Student: The target is the ferric uptake regulation protein from Hydrogenothermaceae, one of a family of bacterial regulators that control genes in response to iron.
Its sequence is: MKKSELLKEFKHYIKKSGLKYTPQREAIFRKIISTKGHFEIEDLIHKIKTKNMSVSRATVYRTLNILKEMGLVNEVIKYGNKTIYEVALKEHHDHLICKKCGKIIEFHSDEIEKLQDKICNKYDFKPEFHRLEIFGICKECRQK
The starting design, a 65-residue minibinder, is: NESKEEKEERRREYQRLLELYEFLKRLLRYLRKKMRKGGGNPYNIYQVRRRMRRIKRKMKKLKRQ

Predicted structure:
Amino acid sequence: MKKSELLKEFKHYIKKSGLKYTPQREAIFRKIISTKGHFEIEDLIHKIKTKNMSVSRATVYRTLNILKEMGLVNEVIKYGNKTIYEVALKEHHDHLICKKCGKIIEFHSDEIEKLQDKICNKYDFKPEFHRLEIFGICKECRQK
Amino acid sequence: NESKEEKEERRREYQRLLELYEFLKRLLRYLRKKMRKGGGNPYNIYQVRRRMRRIKRKMKKLKRQ
């Protein structure tokens, strides 16, 4: 789906939800949808705050919840008091997660996918989807 | 003895959910097409289906009220 089509749907849904479609809400939408990796909501709030228009924390949370309702954003993991999100239109990938700093590394391995298929075949199991998260300590945190 | 305002709010909520449901149907078609081309993520399809079921139950409840 094109970003312009998603924007039209978002604008329509905002209005149907009884909310005013504002430049602030459009800016939040555009920032979230263009995010290539993962984002944490407080960092997103900081990055969105700009110039002469106030973007409240409440507005960012509400816009994020709307995008979750529209299936455009998924929650990846909760780490401490942080929730990590990603845009739900991305290709499949798995995650390495640092328990010390919360760093997330995306990866994909065809070999792991083949092993998963072998296991499913062995048990005559029809897989629908999988999630693979490896928790550990990243290079930077291992160095102190 | 539901007020006029309460009936109108219920009607707006139903219409909002219906339009969201219809959007999610289009998103699901897009995600399935992406899967047929060897891309995409089946977890996203699962999440969209789950939301659609939840919305349909909510709409059914609003219609009975």
What does the site look like?

Tutor: It is a mixed surface. One target helix offers Leu6, Glu9, His12, Tyr13 and Lys16, and next to it lies the stretch from Lys68 to Leu72, with greasy Met70 in the middle. A loop from Ala88 to His92 and another from Pro127 to Arg131 complete it, with Glu113 and Asp117 nearby. The binder is two helices joined by a short loop. Structures and binding effects alike are computed here, not measured. Changes also arrive in groups, so a round's result belongs to the group.

Student: The starting design is the first reference. Round one makes Glu19Gln in helix 1, with Asn44Arg and Tyr46Arg in helix 2. What happens?

Tutor: Predicted affinity is far lower, so the reference stays. In the reference, Glu19 hydrogen-bonds the target's His12 and forms a salt bridge with its Lys16, Asn44 hydrogen-bonds Asn74 and the backbone of Ala88, and Tyr46 lies against Phe129. With the changes, the model finds no binding pose it trusts. One plausible factor is charge: Arg46 replaces an aromatic ring beside greasy Phe129.

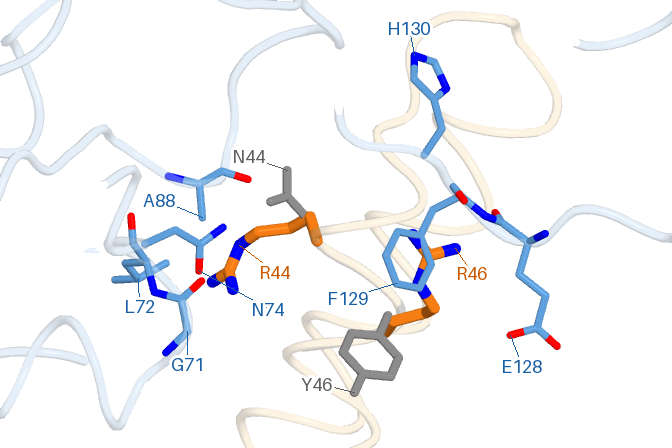
Asn44Arg and Tyr46Arg laid onto the earlier design's pose, with old side chains gray, new ones orange and target residues such as Ala88 and Phe129 blue. Each close-up shows one of several predicted models, with close polar atoms joined by dashes; the discussion ignores those that don't recur across predictions.

Student: Next come Leu20Trp and Leu31Glu, both in helix 1. Does the complex tolerate them?

Tutor: No, the pair is predicted to be very harmful, and the reference is unchanged. Leu20 nestles against the target's Tyr13, Glu69 and Met70, while Leu31 only grazes Leu89. The variant has no reliable modelled pose, so its new contacts can't be read. Trp is much larger than Leu, which may be too much for position 20.

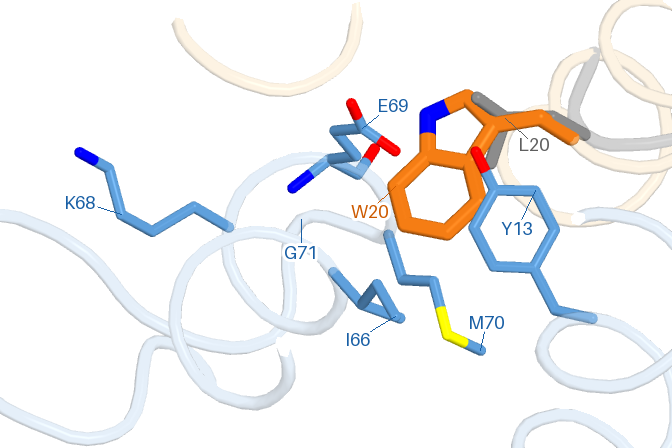
Leu20Trp laid onto the earlier design's pose, near the target's Tyr13, Glu69 and Met70.

Student: What about Leu20Phe and Leu24Val in helix 1, with Asn41Asp in the loop?

Tutor: This is expected to be a much weaker binder, and it is not carried forward. Leu24 normally sits on the target's Met70, and Asn41 rests against His92. Again the predicted pose is unreliable. The changes in size, larger at 20 and smaller at 24, may spoil the fit around Met70, but the round can't separate them from Asn41Asp.

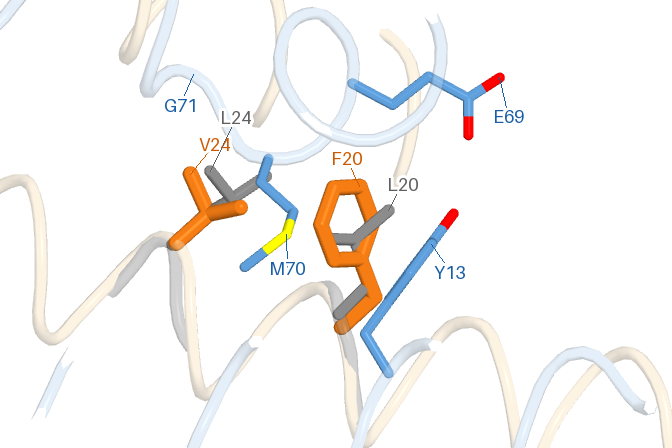
Leu20Phe and Leu24Val near the target's Tyr13, Glu69, Met70 and Gly71.

Student: Now Gly39Arg in the loop and Arg51Lys in helix 2. Stronger or weaker?

Tutor: Stronger: predicted affinity increases plainly, and this design becomes the reference. Gly39 hardly meets the target, whereas Arg39 lies along Glu91 and forms a salt bridge with it, a sensible match of opposite charges. Lys51 keeps Arg51's hydrogen bond to the backbone of Lys68, but trades contact with Lys68 and Glu69 for Gly71. The new salt bridge probably helps.

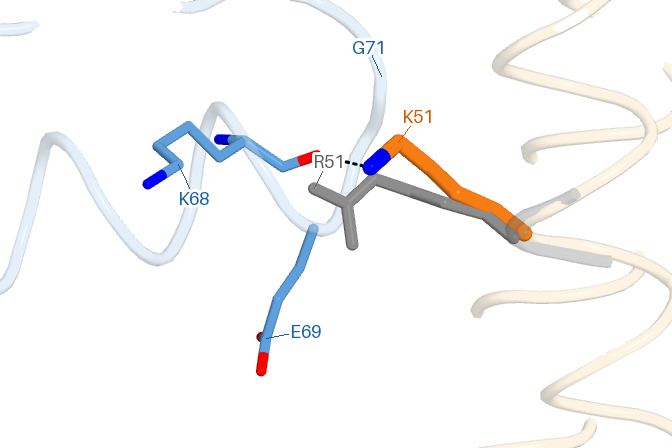
Arg51Lys beside the target's Lys68, Glu69 and Gly71.

Student: On that design, Leu31Phe goes into helix 1 and Pro42Ala into the start of helix 2. Any effect?

Tutor: The pair is predicted to be clearly helpful, and both changes are kept. Leu31 has only loose contact with the target's Ala88 and Leu89; Phe31 settles firmly against both. Ala42 still touches Phe129, as Pro42 does. The larger greasy surface at 31 is a likely contributor.

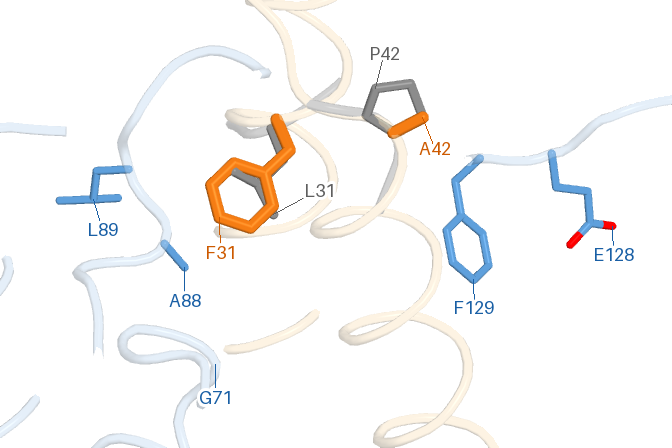
Leu31Phe and Pro42Ala near the target's Ala88, Leu89 and Phe129.

Student: Suppose position 20 becomes charged: Leu20Lys, together with Tyr46Leu.

Tutor: That is predicted to destabilize the complex severely, so the reference holds. Leu20 touches the target's Tyr13 and Met70, and Tyr46 covers Phe129. Neither replacement has a dependable modelled pose. Lysine's charge is a poor swap for leucine against Met70, though the loss of Tyr46's ring may matter too.

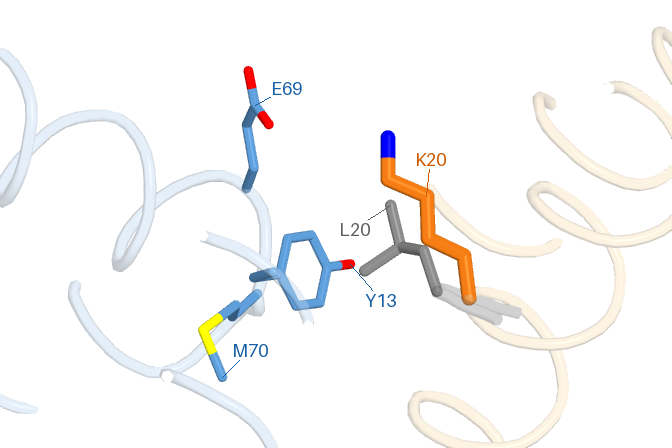
Leu20Lys near the target's Tyr13, Glu69 and Met70.

Student: Then three milder swaps: Leu27Met and Lys34Arg in helix 1, and Arg39Lys in the loop.

Tutor: Predicted affinity decreases, and none of the three is kept. Met27 holds on to the target's Leu72 but exchanges Gly71 for Met1. Arg34 loses Lys34's hydrogen bond to the backbone of Leu89, while Lys39 still leans on Glu91. Phe23 also drops Leu72. Losing the bond at 34 may contribute, even though the positive charge remains.

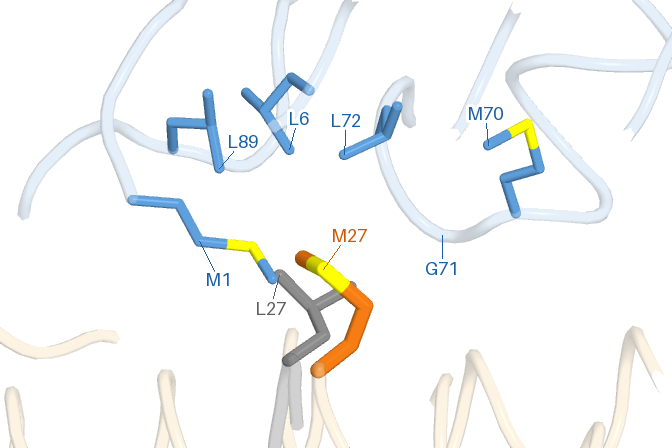
Leu27Met among the target's Met1, Gly71, Leu72 and Leu89.

Student: Gly40Asp and Asn41Leu are both in the loop. Do they help it hold on?

Tutor: They are predicted to be harmful, and the reference stands. Asp40 keeps the backbone-to-backbone hydrogen bond with the target's His92 and adds side-chain contact there. Leu41 keeps Glu91 but loses His92. Elsewhere, Arg16 gains a salt bridge with Glu69, while Glu19 loses its own with Lys16 and Leu24 comes away from Met70. The contacts pull both ways and don't settle the cause.

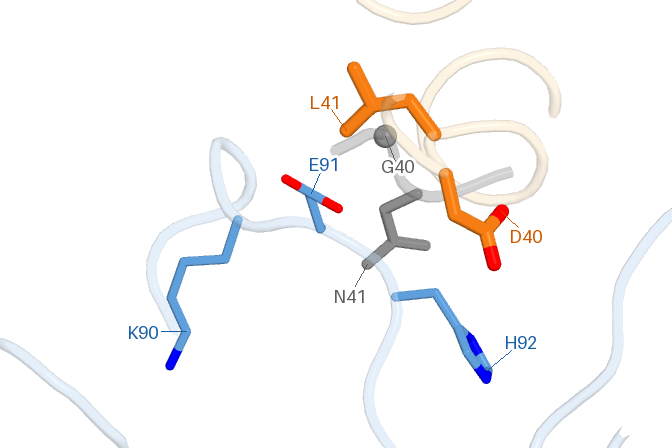
Gly40Asp and Asn41Leu beside the target's Lys90, Glu91 and His92.

Student: A four-part round: Gln15Asp and Arg26Lys in helix 1, Tyr43Glu and Gln47Asn in helix 2.

Tutor: Together they are expected to make a stronger binder, and all four carry forward. Tyr43 touches the target's Asn74, Phe129 and Arg131 and hydrogen-bonds Arg131; Glu43 gives up Asn74 but forms a salt bridge with Arg131. Lys26 preserves Arg26's salt bridge with Glu9. Asp15 has no lasting contact, and Asn47 only brushes Asn74. The opposite charges at 43 and 131 are a reasonable explanation, though Glu19 now lies near like-charged Glu9.

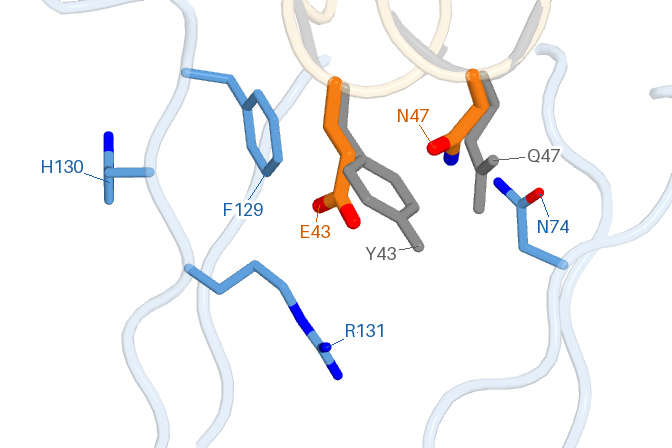
Tyr43Glu and Gln47Asn near the target's Asn74, Phe129 and Arg131.

Student: What do Phe23Lys, Leu27Phe, Lys34Val and Glu43Ser do?

Tutor: Predicted affinity collapses, and the reference is retained. Phe23 covers the target's Leu6, Glu9, Met70 and Leu72; Leu27 touches Gly71 and Leu72; Lys34 hydrogen-bonds the backbone of Leu89; Glu43 pairs with Arg131. The model can't place the variant with confidence. Putting a charge where Phe23 meets so many greasy residues is one likely problem among four changes.

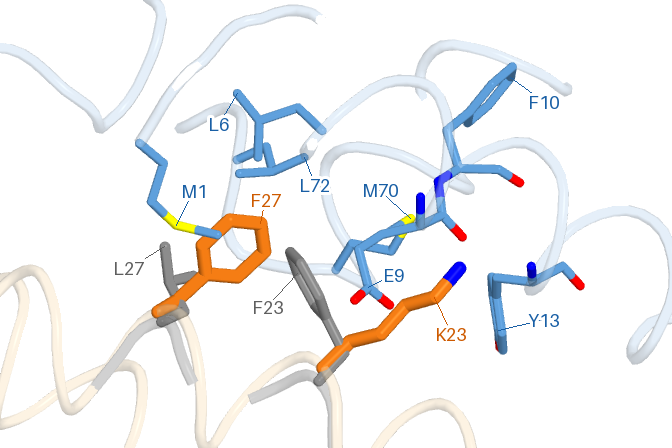
Phe23Lys and Leu27Phe laid onto the earlier design's pose, near the target's Leu6, Glu9, Met70 and Leu72.

Student: And two threonines, Asn41Thr in the loop and Asn44Thr in helix 2?

Tutor: This design is predicted to bind far more weakly, so both asparagines remain. Thr41 loses the target's His92 altogether. Thr44 gives up the hydrogen bonds to Asn74 and the backbone of Ala88, keeping only a faint touch on Ala88. Phe31 and Lys34 lose contacts as well. Thr lacks asparagine's amide group, which may explain the loss at 44.

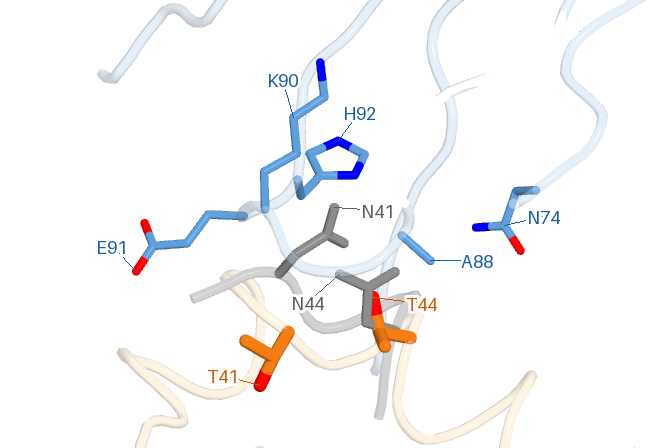
Asn41Thr and Asn44Thr near the target's Asn74, Ala88 and His92.

Student: In helix 1, Glu19Gln returns, now with Leu27Phe.

Tutor: The combination is predicted to be harmful, and the reference is kept. Gln19 stays against the target's His12, Tyr13 and Lys16 and is no longer a like charge near Glu9, but it loses the hydrogen bond to His12. Phe27 actually reaches more residues, adding Met1 and Leu89. Meanwhile Leu20 loses Glu69 and Phe31 loses Leu89, so the bulkier ring may be disturbing its neighbours.

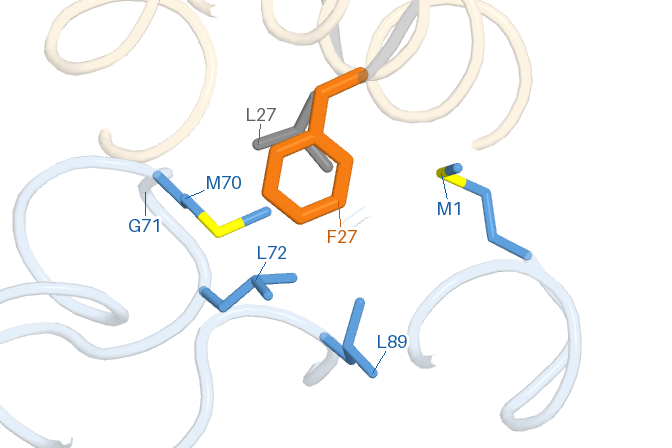
Leu27Phe among the target's Met1, Gly71, Leu72 and Leu89.

Student: What if position 19 becomes aromatic, Glu19Phe, alongside Asn41Gln?

Tutor: Predicted affinity is about the same, so the reference isn't replaced. Phe19 keeps the contacts with the target's His12, Tyr13 and Lys16, without Glu19's hydrogen bond or its like charge near Glu9. Gln41 leaves His92 and only skims Lys90 and Glu91. Arg39 switches its salt bridge from Glu91 to Asp117. These gains and losses may simply offset each other.

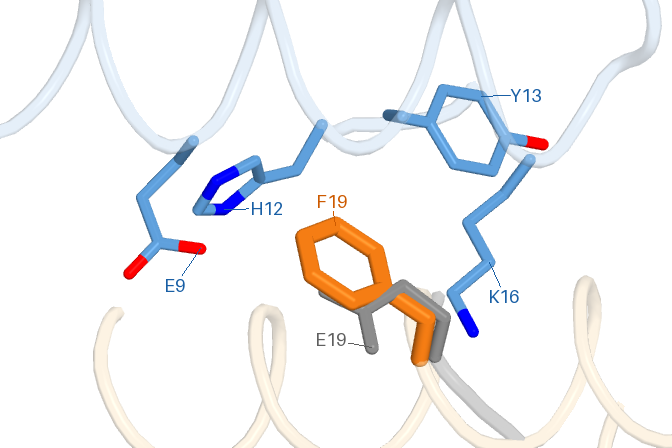
Glu19Phe near the target's Glu9, His12, Tyr13 and Lys16.

Student: Position 20 again, this time with a negative charge: Leu20Glu plus Leu24Val.

Tutor: The pair is predicted to be badly destabilizing, and neither change is kept. Leu20's contacts with the target's Tyr13, Glu69 and Met70, and Leu24's with Met70, have no trustworthy counterpart in the variant. Glu20 would exchange a greasy side chain for a charged one, as Lys20 does, and would also face like-charged Glu69.

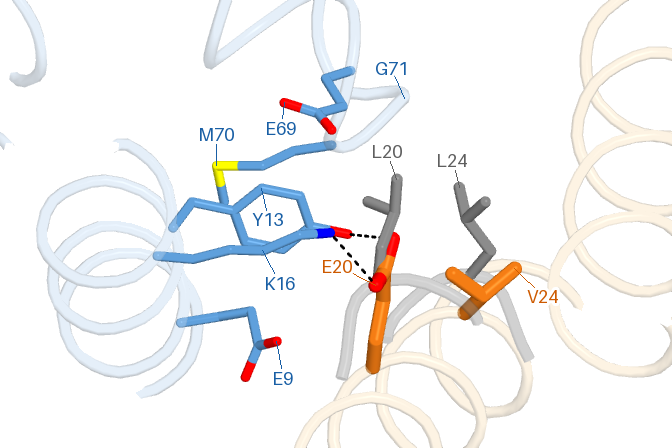
Leu20Glu and Leu24Val near the target's Tyr13, Glu69 and Met70.

Student: Next, Leu27Val, Phe31Tyr and Lys34Pro, all along helix 1.

Tutor: Expect a weaker binder; the reference remains. Val27 has only slight contact with the target's Met70, Gly71 and Leu89. Tyr31 gains a hydrogen bond to the backbone of Leu89 but loses Ala88, and Pro34 touches nothing lastingly. In the loop, Arg39 loses its salt bridge with Glu91 and Gly40 its backbone bond with His92. Valine's smaller side chain may account for the thinner contact at 27.

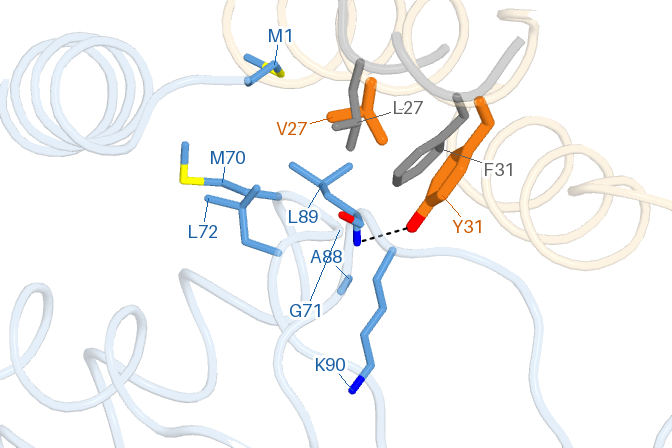
Leu27Val and Phe31Tyr near the target's Gly71, Leu72, Ala88 and Leu89.

Student: Arg12Lys and Glu19Thr in helix 1, with Asn41Phe in the loop?

Tutor: Predicted affinity is clearly higher, and this trio becomes the reference. Position 12 has no lasting contact before or after. Thr19 keeps the target's His12, Tyr13 and Lys16, losing a hydrogen bond but also the like charge near Glu9. Phe41 moves from His92 to Lys90 and Glu91. Phe31 loses Ala88 and Lys34 its bond to Leu89, yet the prediction still improves. Phe41's larger surface may help, though the round can't separate it from Thr19.

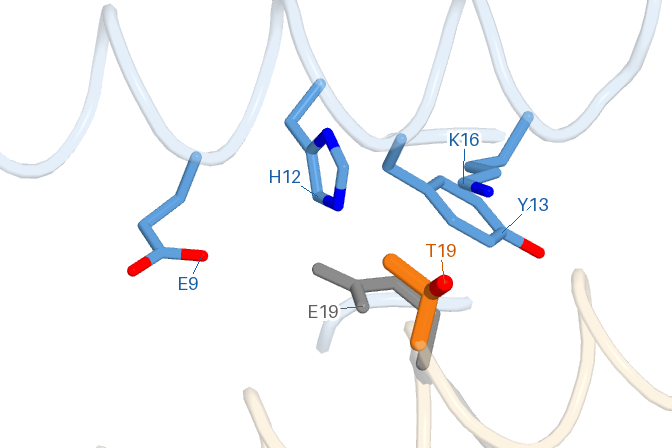
Glu19Thr near the target's Glu9, His12, Tyr13 and Lys16.

Student: Phe23Tyr, Gly40Ala and Phe41Tyr are all small alterations. Do they register?

Tutor: Hardly: they are predicted to be harmless overall, with no real gain, so the reference stays. Tyr23 leaves the target's Leu6 and Leu72 but keeps Glu9 and Met70 and hydrogen-bonds Met70's backbone. Ala40 preserves the backbone bond with His92, and Tyr41 the contacts with Lys90 and Glu91. Both aromatic swaps keep a ring in place, which may be why little changes.

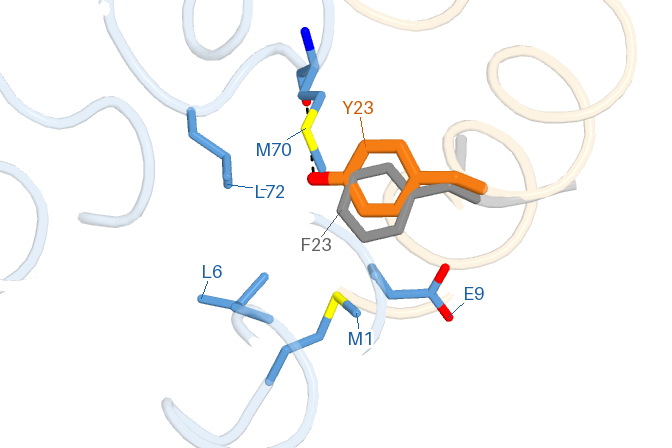
Phe23Tyr near the target's Leu6, Glu9, Met70 and Leu72.

Student: How about Tyr30Gln, Phe31Met, Arg39Ser and Tyr46Phe?

Tutor: Predicted affinity drops, and all four are set aside. Gln30 still touches the target's Met1 and adds a hydrogen bond to its backbone, and Phe46 still covers Phe129. But Met31 loses Leu89, and Ser39 has no lasting contact where Arg39 pairs with Asp117 and rests on Glu128. Short, uncharged serine can't replace that salt bridge, a likely part of the loss.

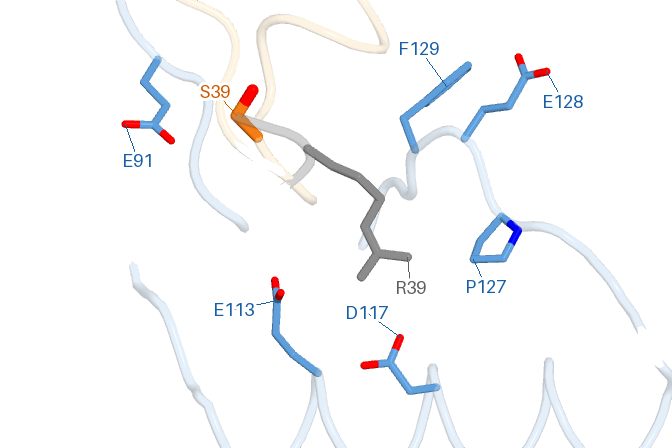
Arg39Ser near the target's Glu91, Asp117 and Glu128.

Student: And Tyr30Asp, Lys51Leu, Lys60Ala and Leu62Ile?

Tutor: The prediction is essentially level, so the reference isn't displaced. Asp30 keeps the target's Met1 and hydrogen-bonds its backbone. Leu51 loses the bond to Lys68's backbone and has only weak contact nearby. Positions 60 and 62 touch nothing lastingly in either design. Arg39 also loses its salt bridge with Asp117. The contacts alone would suggest a loss, so they don't fully explain the tie.

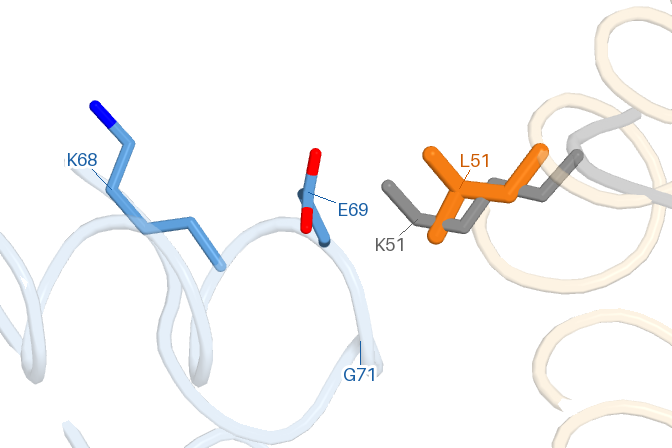
Lys51Leu beside the target's Lys68, Glu69 and Gly71.

Student: Which design finishes on top?

Tutor: The one that gains Arg12Lys, Glu19Thr and Asn41Phe, on top of the earlier accepted changes. It is predicted to bind far more strongly than the starting design.
The final sequence is: NESKEEKEERRKEYDRLLTLYEFLKKLLRYFRKKMRKGRGFAENIYNVRRKMRRIKRKMKKLKRQ

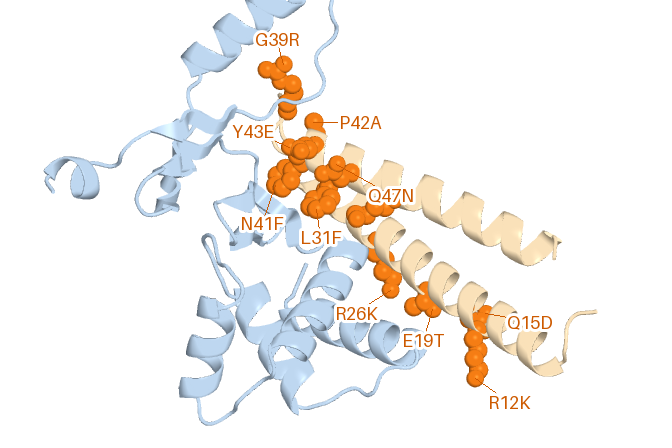
The whole final complex, with the target pale blue, the binder pale orange and the side chains that differ from the start shown as orange spheres.

Student: So what does this target want from a binder?

Tutor: The predictions favor a greasy stripe on helix 1 facing the target's Met70 and Leu72. Leu20 looks the least replaceable: Trp, Phe, Lys and Glu all appear in rounds with severe losses, though always with partners. Leu24 and Leu27 also seem best left as leucine, with the same caution. Position 23 favors an aromatic ring, and position 31 favors Phe over the Leu, Tyr or Met versions.

Around that stripe, charges should match. Arg39 can pair with the target's Glu91 or Asp117, Glu43 with Arg131, and Lys26 with Glu9; Arg16, never varied, pairs with Glu69. Position 19 needs no acid: Thr appears in a better round, Phe in a level one and Gln only in worse ones, so its effect is unresolved.

In the loop, an aromatic at 41 is favored, while Gly40 or Ala40 keeps the backbone bond to His92. On helix 2, Asn44 and an aromatic at 46 are the safer choices against Ala88 and Phe129. Positions 30 and 51 look more forgiving. What to avoid, then, is charge within the greasy stripe, a size change at 20, and the loss of Arg39's charge. Since no change is tested alone, each of these remains a computed tendency, not a proven rule.